# Mutating a nanobody against a DUF2185 domain

The nanobody covers a surface made of several strands, a short helical stretch and neighboring loops on a DUF2185 domain-containing protein from a Chloroflexota bacterium. Leucines and an alanine lie there among aspartates and glutamates. All structures and binding changes here come from a computational model that evaluates predicted interfaces, and none is measured.

Target sequence: MGSKQQRWPFPVGPDARAATTKRIVHEGHPILAVVHDIDGDWEFIDNGPLELDDLMLVHLAHIVEHYPEVIEFADLPPGWEARRVDATSDWRRSPLTVEPN

Starting nanobody: QVQLQESGGGLVQPGGSLRLSCAASGFTVSTYNMGWFRQAPGKEREFVAASIPRRGIPNYADSVKGRFTISTDNAKNTVYLQMNSLNSGDTAVYYCAADPSGSIMFFLPEAYDYWGQGTQVTVSS

Predicted starting complex, target first:
């Protein structure tokens, strides 16, 4: 919440852990969903598999540095997500639902 | 009030099988991430298996793949862990856990808000 020239836009610090995929970090796959869960944690995922071996934790600053488009979602409330179909599609914001059907 | 109660633990010989149950109340098991974790003496709690409704496909730790199966019975609001081909490395207290947020970090204990009291599984030679 500081008032510096380069304000950090997220409600948690740049060293906060974020969940993401190895495909995003190592292979440059586009981020297709940004999730701010009800516990205040941040997730940045693609549409690929989300098995244990696909996932990794990074510092939130790493995501912002390499995918600055996620800054648009720093105001996403807890319990909400933003999703797009592909890298060239518009984002849509919605509450997370625990009802998958 | 959310509650989880594990049952089905016990003593089993190597190569044997057990089925653990986690009866849930206060929520519908099909709507939360449901996880099984285990803790051996002197070790940290480790991920075993998770049911992840948003993805539809359960996930397993490498050490249990092919031997353990997680499943749900929505009519009984119960999650099961079928454990086959048990070995001494499977000896632990097994915990059921629930995560209403649906975190993709389903393998981390801190992703889960609700925990059962645990059930002991002992594989004796």
């Amino acid at each position: 919440m500081g008032s510096k020239q380069q304000r950090w836009p997220f409600p948690v610090g740049p060293d906060a852990r974020a969940a993401t995929t190895k495909r995003i970090v190592h292979e440059g796959h586009p981020i297709l969903a940004v999730v701010h869960d009800i516990d205040g944690d941040w997730e940045f995922i693609d549409n690929g598999p989300l098995e244990l071996d696909d996932l990794m934790l990074v510092h939130l600053a790493h995501i912002v540095e390499h995918y600055p488009e996620v800054i648009e979602f720093a105001d996403l409330p807890p319990g909400w997500e933003a999703r797009r179909v592909d890298a060239t599609s518009d984002w849509r914001r919605s509450p997370l639902t625990v009802e998958p059907n | 009030q959310v509650q989880l109660q594990e049952s089905g633990g016990g003593l089993v010989q190597p190569g044997g099988s057990l089925r653990l149950s986690c009866a849930a109340s206060g929520f519908t098991v099909s709507t939360y991430n449901m996880g099984w974790f285990r803790q051996a003496p002197g070790k940290e709690r480790e991920f075993v298996a998770a049911s992840i409704p948003r993805r539809g496909i359960p996930n397993y730790a490498d050490s249990v793949k092919g031997r353990f199966t997680i499943s749900t019975d929505n009519a009984k609001n119960t999650v099961y862990l079928q454990m086959n081909s048990l070995n001494s490395g499977d000896t632990a207290v097994y915990y059921c856990a629930a995560d209403p947020s649906g975190s993709i970090m389903f393998f981390l204990p801190e992703a889960y808000d609700y925990w059962g009291q645990g059930t002991q599984v002992t594989v004796s030679s």

Numbering is sequential along each chain and follows no antibody scheme. At the start, the binder's CDR3 residues I104 through L108 lie against target A19, E43, L52, L55 and L57, while CDR2 reaches target L50, E51 and L52. Each round mutates the best design so far, called the baseline, and is compared with it.

## Round 1: T to S at position 31, I to L at 104, M to G at 105

This combination is computed to be unfavorable and is dropped. In the baseline, binder T31 in CDR1 rests on target E99, I104 on A19 and E43, and M105 on A19, L55 and L57. The mutant cannot be placed confidently on the target. Glycine removes a hydrophobic side chain and loosens the backbone, a plausible cost, but no single mutation can be blamed.

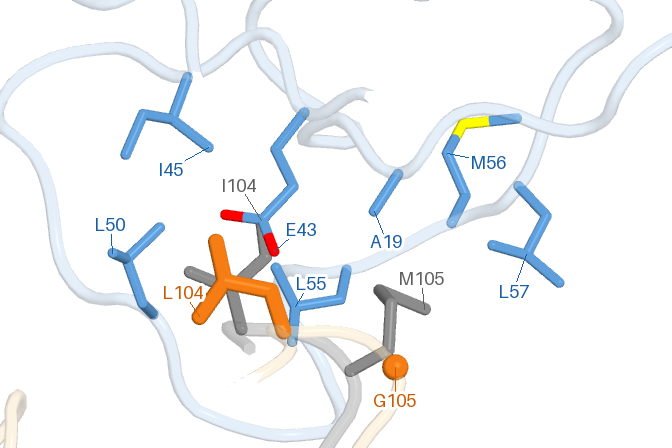
I to L at position 104 and M to G at 105 near target A19, E43, L55 and L57, with old side chains gray, new ones orange and target residues blue. Dashes in these pictures mark polar contacts in a single prediction; the discussion ignores those that don't recur across predictions.

## Round 2: S to L at position 101

Leucine is computed to be unfavorable, so serine stays. Binder S101, in CDR3, only grazes target D37, I38 and D39, and the mutant has no reliable bound orientation. A bulky, nonpolar side chain may be hard to fit beside these aspartates.

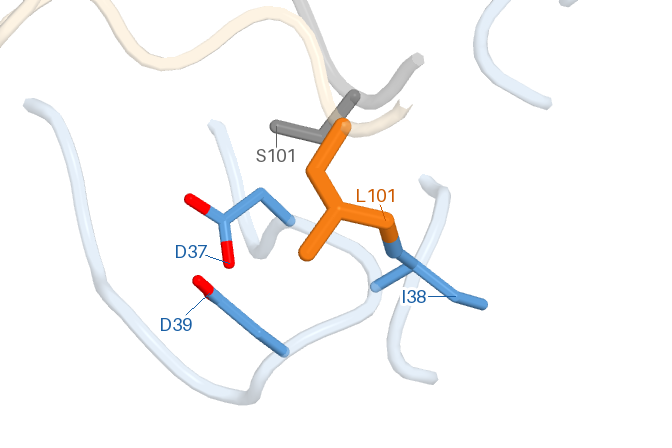
S to L at position 101, with target D37, I38 and D39.

## Round 3: S to R at position 101

Arginine is also computed to be unfavorable and is discarded. Its positive charge could in principle pair with target D37 or D39, which serine merely brushes, yet the complex again becomes uncertain. Since a nonpolar and a charged replacement both lose, size may matter more here than charge.

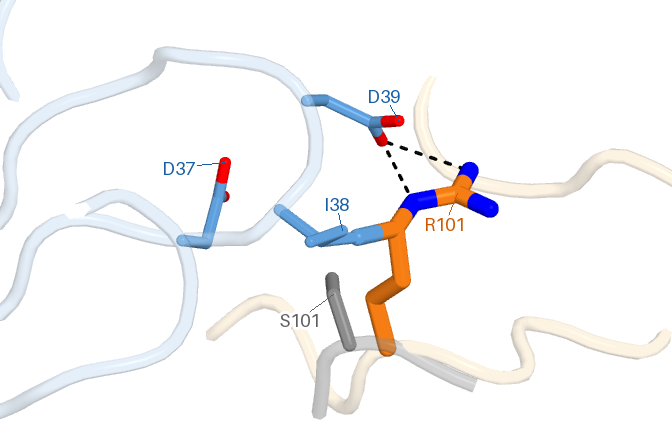
S to R at position 101, beside target D37, I38 and D39.

## Round 4: N to M at position 59, I to L at 104, L to F at 108

Together these mutations are computed to be strongly unfavorable, and the baseline stands. Binder N59, in CDR2, lies against target E51 and hydrogen-bonds to the backbone of L52, a bond that methionine's side chain cannot donate. The other mutations reshape the CDR3 side chains facing target A19, E43 and L57. No dependable complex emerges, and the individual costs cannot be separated.

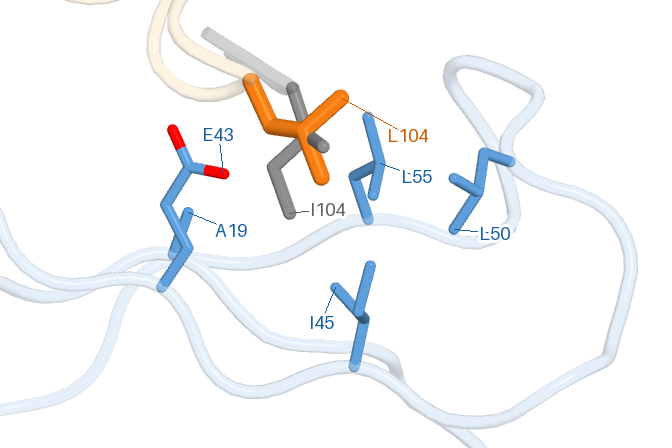
I to L at position 104, among target A19, E43, I45, L50 and L55.

## Round 5: I to T at position 104

The result is computed to be unfavorable, and isoleucine is retained. Binder I104 sits against target A19 and E43, with a backbone hydrogen bond to E43. Threonine keeps the branch near the backbone but is smaller and polar, and the binder's placement becomes unreliable. With both leucine-containing variants also losing, the site may need isoleucine's shape as well as its hydrophobicity.

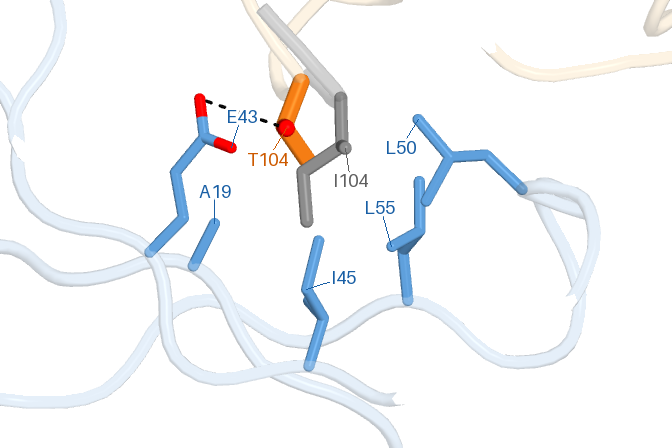
I to T at position 104, with target A19, E43, I45, L50 and L55.

## Round 6: R to Q at position 54

This mutation is computed to be neutral and is not kept. Binder R54, in CDR2, skims target L96 and P100, whereas glutamine makes no lasting contact. Elsewhere, binder M105 gains target D41 and binder T31 loses E99. The arginine appears to contribute little at this edge.

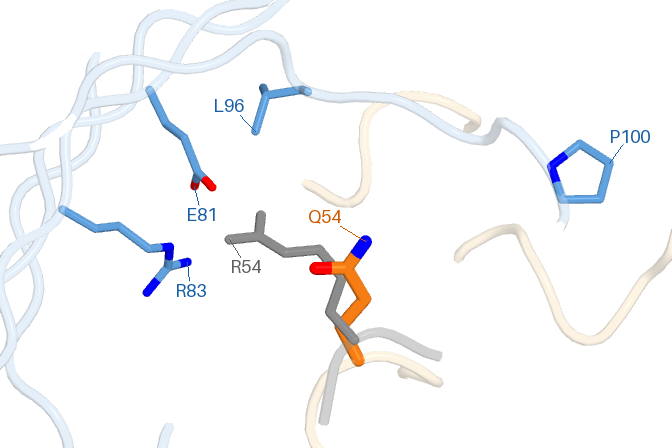
R to Q at position 54, near target E81, R83, L96 and P100.

## Round 7: Y to D at position 32, S to Y at 101, F to L at 106

The set is computed to be highly unfavorable and is left behind. Binder Y32, in CDR1, has no persistent target contact, S101 lies lightly against target D37 through D39, and F106 rests on target L55. The mutant has no trustworthy binding arrangement. Another large residue at 101 fits the earlier losses, but adding negative charge near an acidic surface or removing the ring at 106 could also contribute.

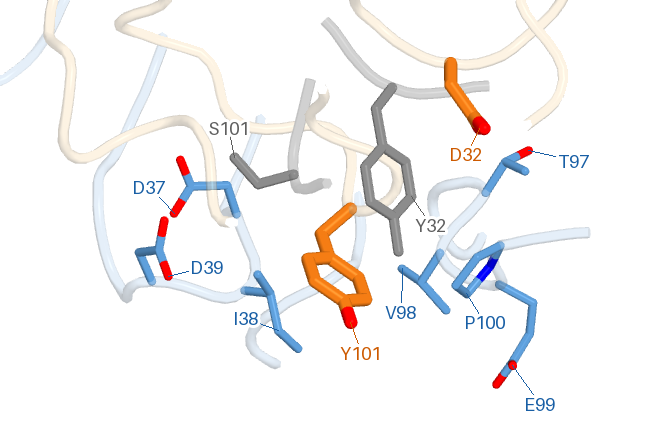
S to Y at position 101 and Y to D at 32, with target D37 through D39 and T97 through P100.

## Round 8: P to I at position 58

Isoleucine is computed to be strongly favorable and enters the baseline. Binder P58, in CDR2, has no stable contact, and I58 only brushes target E51. Neighboring binder I57 now settles on target L50, while binder T31 loses E99. These small shifts hardly explain so large a gain. Removing proline frees the backbone and restores an amide hydrogen, which may let CDR2 take a better shape.

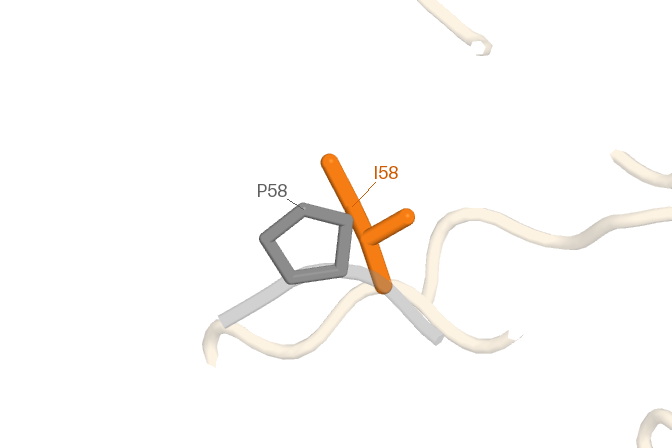
P to I at position 58, with no target residue close enough to be drawn.

## Round 9: N to R at position 59

This change is computed to be favorable and is carried forward. In the baseline, binder N59 hydrogen-bonds to the backbone of target L50 and L52 and lies against E51. Arginine gives up the L52 bond, keeps the others and adds a salt bridge to E51. Binder I104 gains target L55, and M105 shifts from R17 and A18 toward L55 and M56, while binder I57 leaves L50. The charge pair may help, although the rearrangement could matter too.

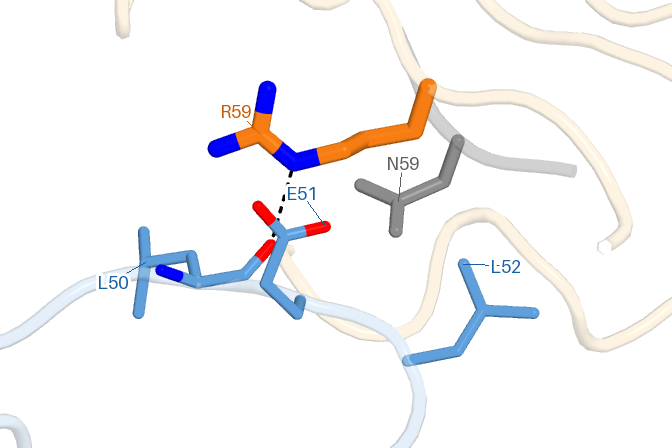
N to R at position 59, beside target L50, E51 and L52.

## Round 10: R to K at position 55

Though conservative, the swap is computed to be unfavorable, so arginine remains. Either side chain at this CDR2 position lies on target L50 and near the like charge of target R83. The contacts do not explain the loss.

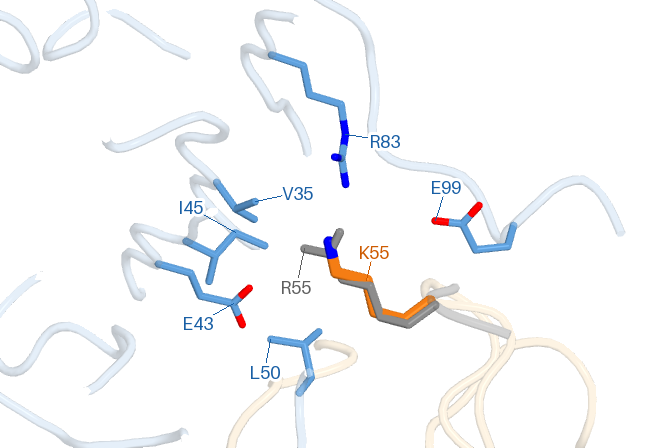
R to K at position 55, with target E43, I45, L50 and R83.

## Round 11: M to R at position 105

The exchange is computed to be about even, and the baseline is unchanged. Binder M105 touches target A19, L55, M56 and L57. Arginine keeps only L57 of these, but reaches D41 and hydrogen-bonds to the backbone of target R17. Binder I104 also loses target L55, while I57 regains L50. New polar interactions seem to offset lost hydrophobic packing.

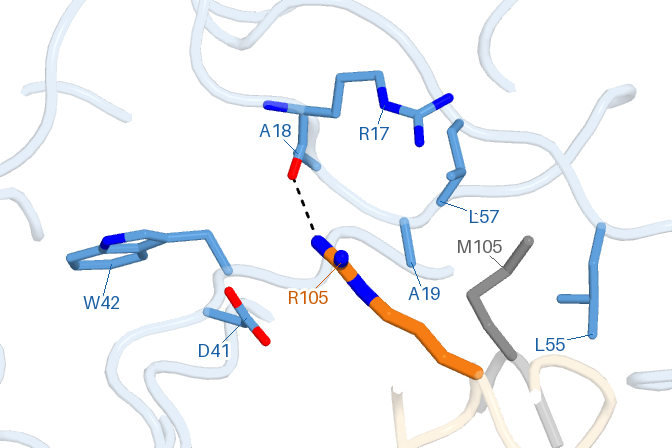
M to R at position 105, among target R17, A19, D41, L55 and L57.

## Round 12: P to K at position 100

Lysine is computed to make no real difference and is not adopted here. Binder P100, in CDR3, scarcely reaches target I38, whereas lysine lies against it. A long aliphatic stem suits that neighbor, but the added contact brings no evident gain.

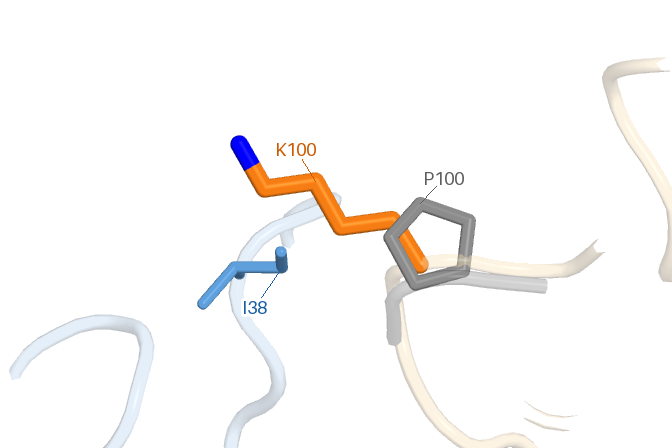
P to K at position 100 of the binder, next to target I38.

## Round 13: R to Y at position 55

Tyrosine is computed to be neutral, and the baseline keeps arginine. The ring preserves contact with target L50 and removes the like-charge approach to target R83, while binder I57 regains L50. Positive charge therefore seems dispensable. Arginine and tyrosine both have flat groups that lysine lacks, which might explain why they fare better.

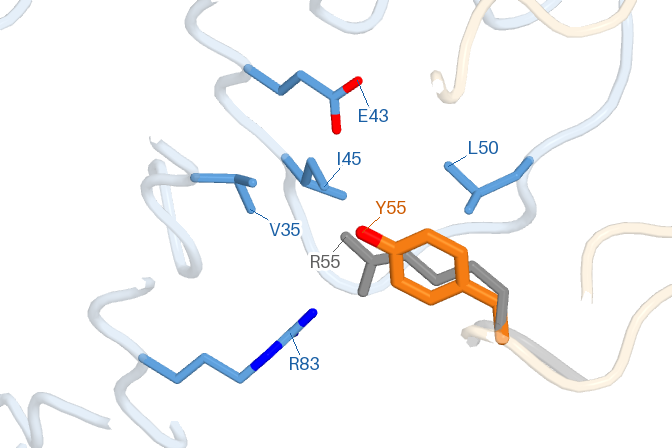
R to Y at position 55, near target E43, I45, L50 and R83.

## Round 14: Y to W at position 32, M to R at 105, D to S at 113

Overall, the trio is computed to be neutral and is set aside. Binder position 32 stays out of regular contact. R105 hydrogen-bonds to the backbone of target R17, touches A19 and forms a salt bridge with D41, giving up methionine's contacts with L55 through L57. Serine at 113, in CDR3, removes a negative charge near target D39.

Among smaller shifts, binder S103 gains a hydrogen bond to target E43, while S101 loses D39 and I104 loses L55. Better charge matching yields no net benefit in this combination.

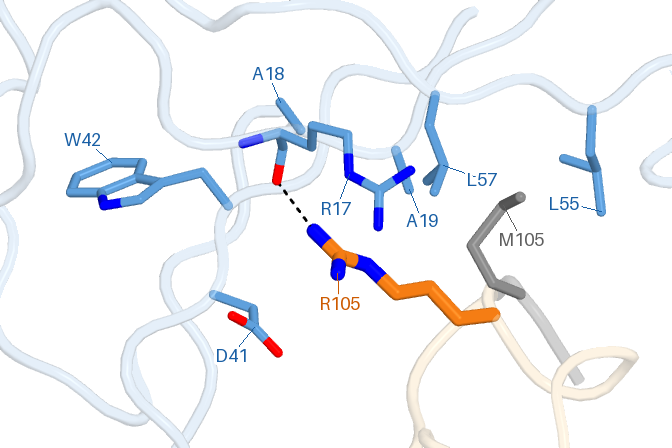
M to R at position 105, with target R17, A19, D41 and L57.

## Round 15: F to P at position 106

Proline is computed to be severely unfavorable and is rejected. Binder F106 lies across target L52 and L55, and without it no convincing complex is predicted. Proline both removes the ring and constrains the CDR3 backbone, so lost packing, a distorted loop or both may be responsible.

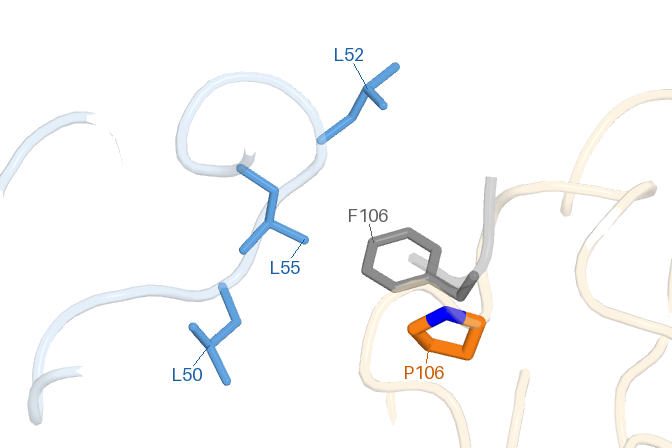
F to P at position 106, beside target L50, L52 and L55.

## Round 16: P to K at position 100, M to R at 105, F to Y at 107

The combination is computed to be favorable, and all three mutations join the baseline. Binder K100 makes firmer contact with target I38 than proline does. R105 keeps target A19 and L57, trading L55 and M56 for D41 and a hydrogen bond to the backbone of R17. Y107, like the phenylalanine before it, covers target L52 and L55. Binder S103 gains a hydrogen bond to target E43, while S101 loses D39 and I104 loses L55.

The mutations at 100 and 105 are each neutral alone, but tyrosine is not tested separately, so the gain could come from it or from their joint effect.

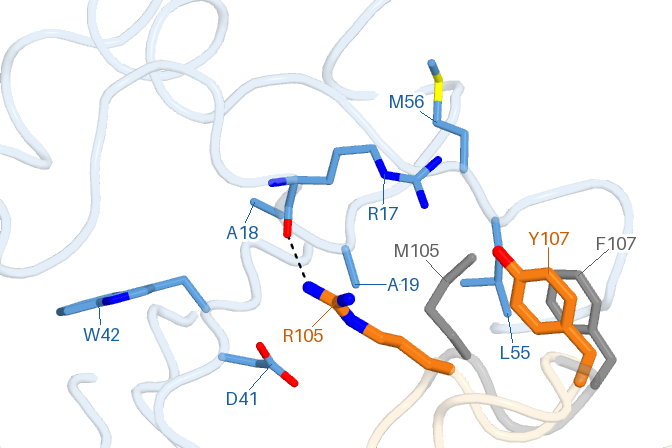
M to R at position 105 and F to Y at 107, with target R17, A19, D41 and L55.

## Round 17: R to N at position 59

This reversal is computed to be roughly neutral, and arginine stays. Asparagine loses the salt bridge to target E51 but still touches that residue, and it hydrogen-bonds to the backbone of both L50 and L52. Binder R105 loses target A19. Arginine's advantage in round 9 thus appears to depend on the surrounding sequence, and the salt bridge is not essential here.

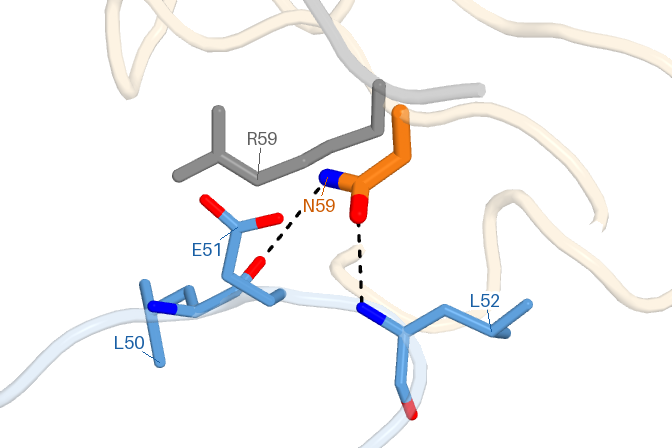
R to N at position 59, with target L50, E51 and L52.

## Round 18: R to M at position 59, R to V at 105, E to D at 110

These mutations are computed to be strongly unfavorable and are not retained. Binder M59 touches target L50 and E51 but loses arginine's hydrogen bond, salt bridge and contact with L52. V105 reaches only target L57, abandoning R17, A19 and D41. In CDR3, D110 forms a salt bridge with target R17 where glutamate had no consistent contact. Binder S103 loses its bond to target E43, while S101 gains D39 and I104 gains L50. The lost interactions probably outweigh the new ones, though no mutation is isolated.

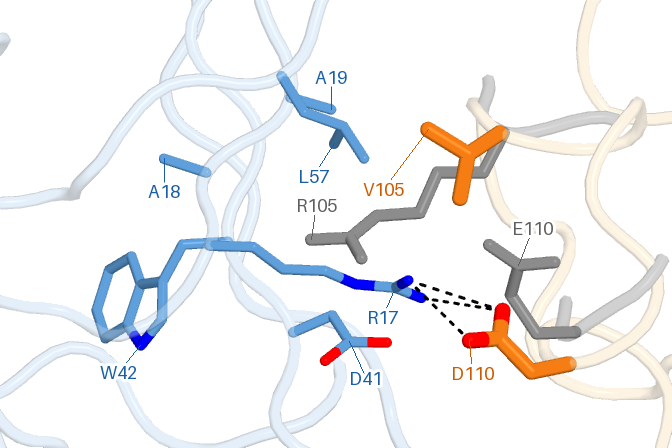
R to V at position 105 and E to D at 110, near target R17, A19, D41 and L57.

## The final design

The round 16 design is the best overall, with a confidently modelled interface and predicted binding far more favorable than at the start. It carries P to I at position 58, N to R at 59, P to K at 100, M to R at 105 and F to Y at 107. Its final model also shows a salt bridge between binder R55 and target E43.

Final nanobody: QVQLQESGGGLVQPGGSLRLSCAASGFTVSTYNMGWFRQAPGKEREFVAASIPRRGIIRYADSVKGRFTISTDNAKNTVYLQMNSLNSGDTAVYYCAADKSGSIRFYLPEAYDYWGQGTQVTVSS

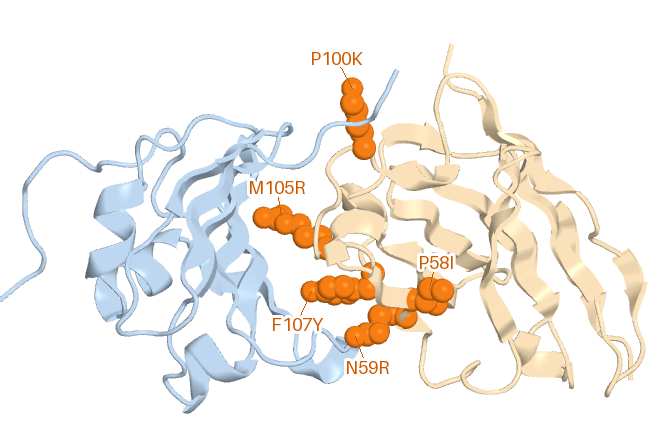
The whole final complex, with the target pale blue, the binder pale orange and side chains that differ from the start as orange spheres.

## What this target wants from a binder

The predictions favor a hydrophobic CDR3 center: isoleucine at binder position 104 against target A19 and E43, aromatic rings at 106 and 107 over L52 and L55, and leucine at 108 on L57. Position 105 accepts a long side chain, either methionine toward the leucines or arginine toward target D41 and the R17 backbone. The best design pairs that arginine with K100 and Y107.

In CDR2, they favor isoleucine over proline at 58, a large gain with little direct contact. Position 59 suits arginine or asparagine, which can hydrogen-bond to the target backbone around L50, and position 55 suits arginine or tyrosine against L50.

The predictions disfavor enlarging binder S101, threonine at 104, proline at 106 and lysine at 55. Methionine at 59, leucine at 104 and small residues at 105 are also suspect, though they appear only in losing combinations. Despite the target's many acidic residues, added positive charge is not reliably favorable and seems to need a position with room for it.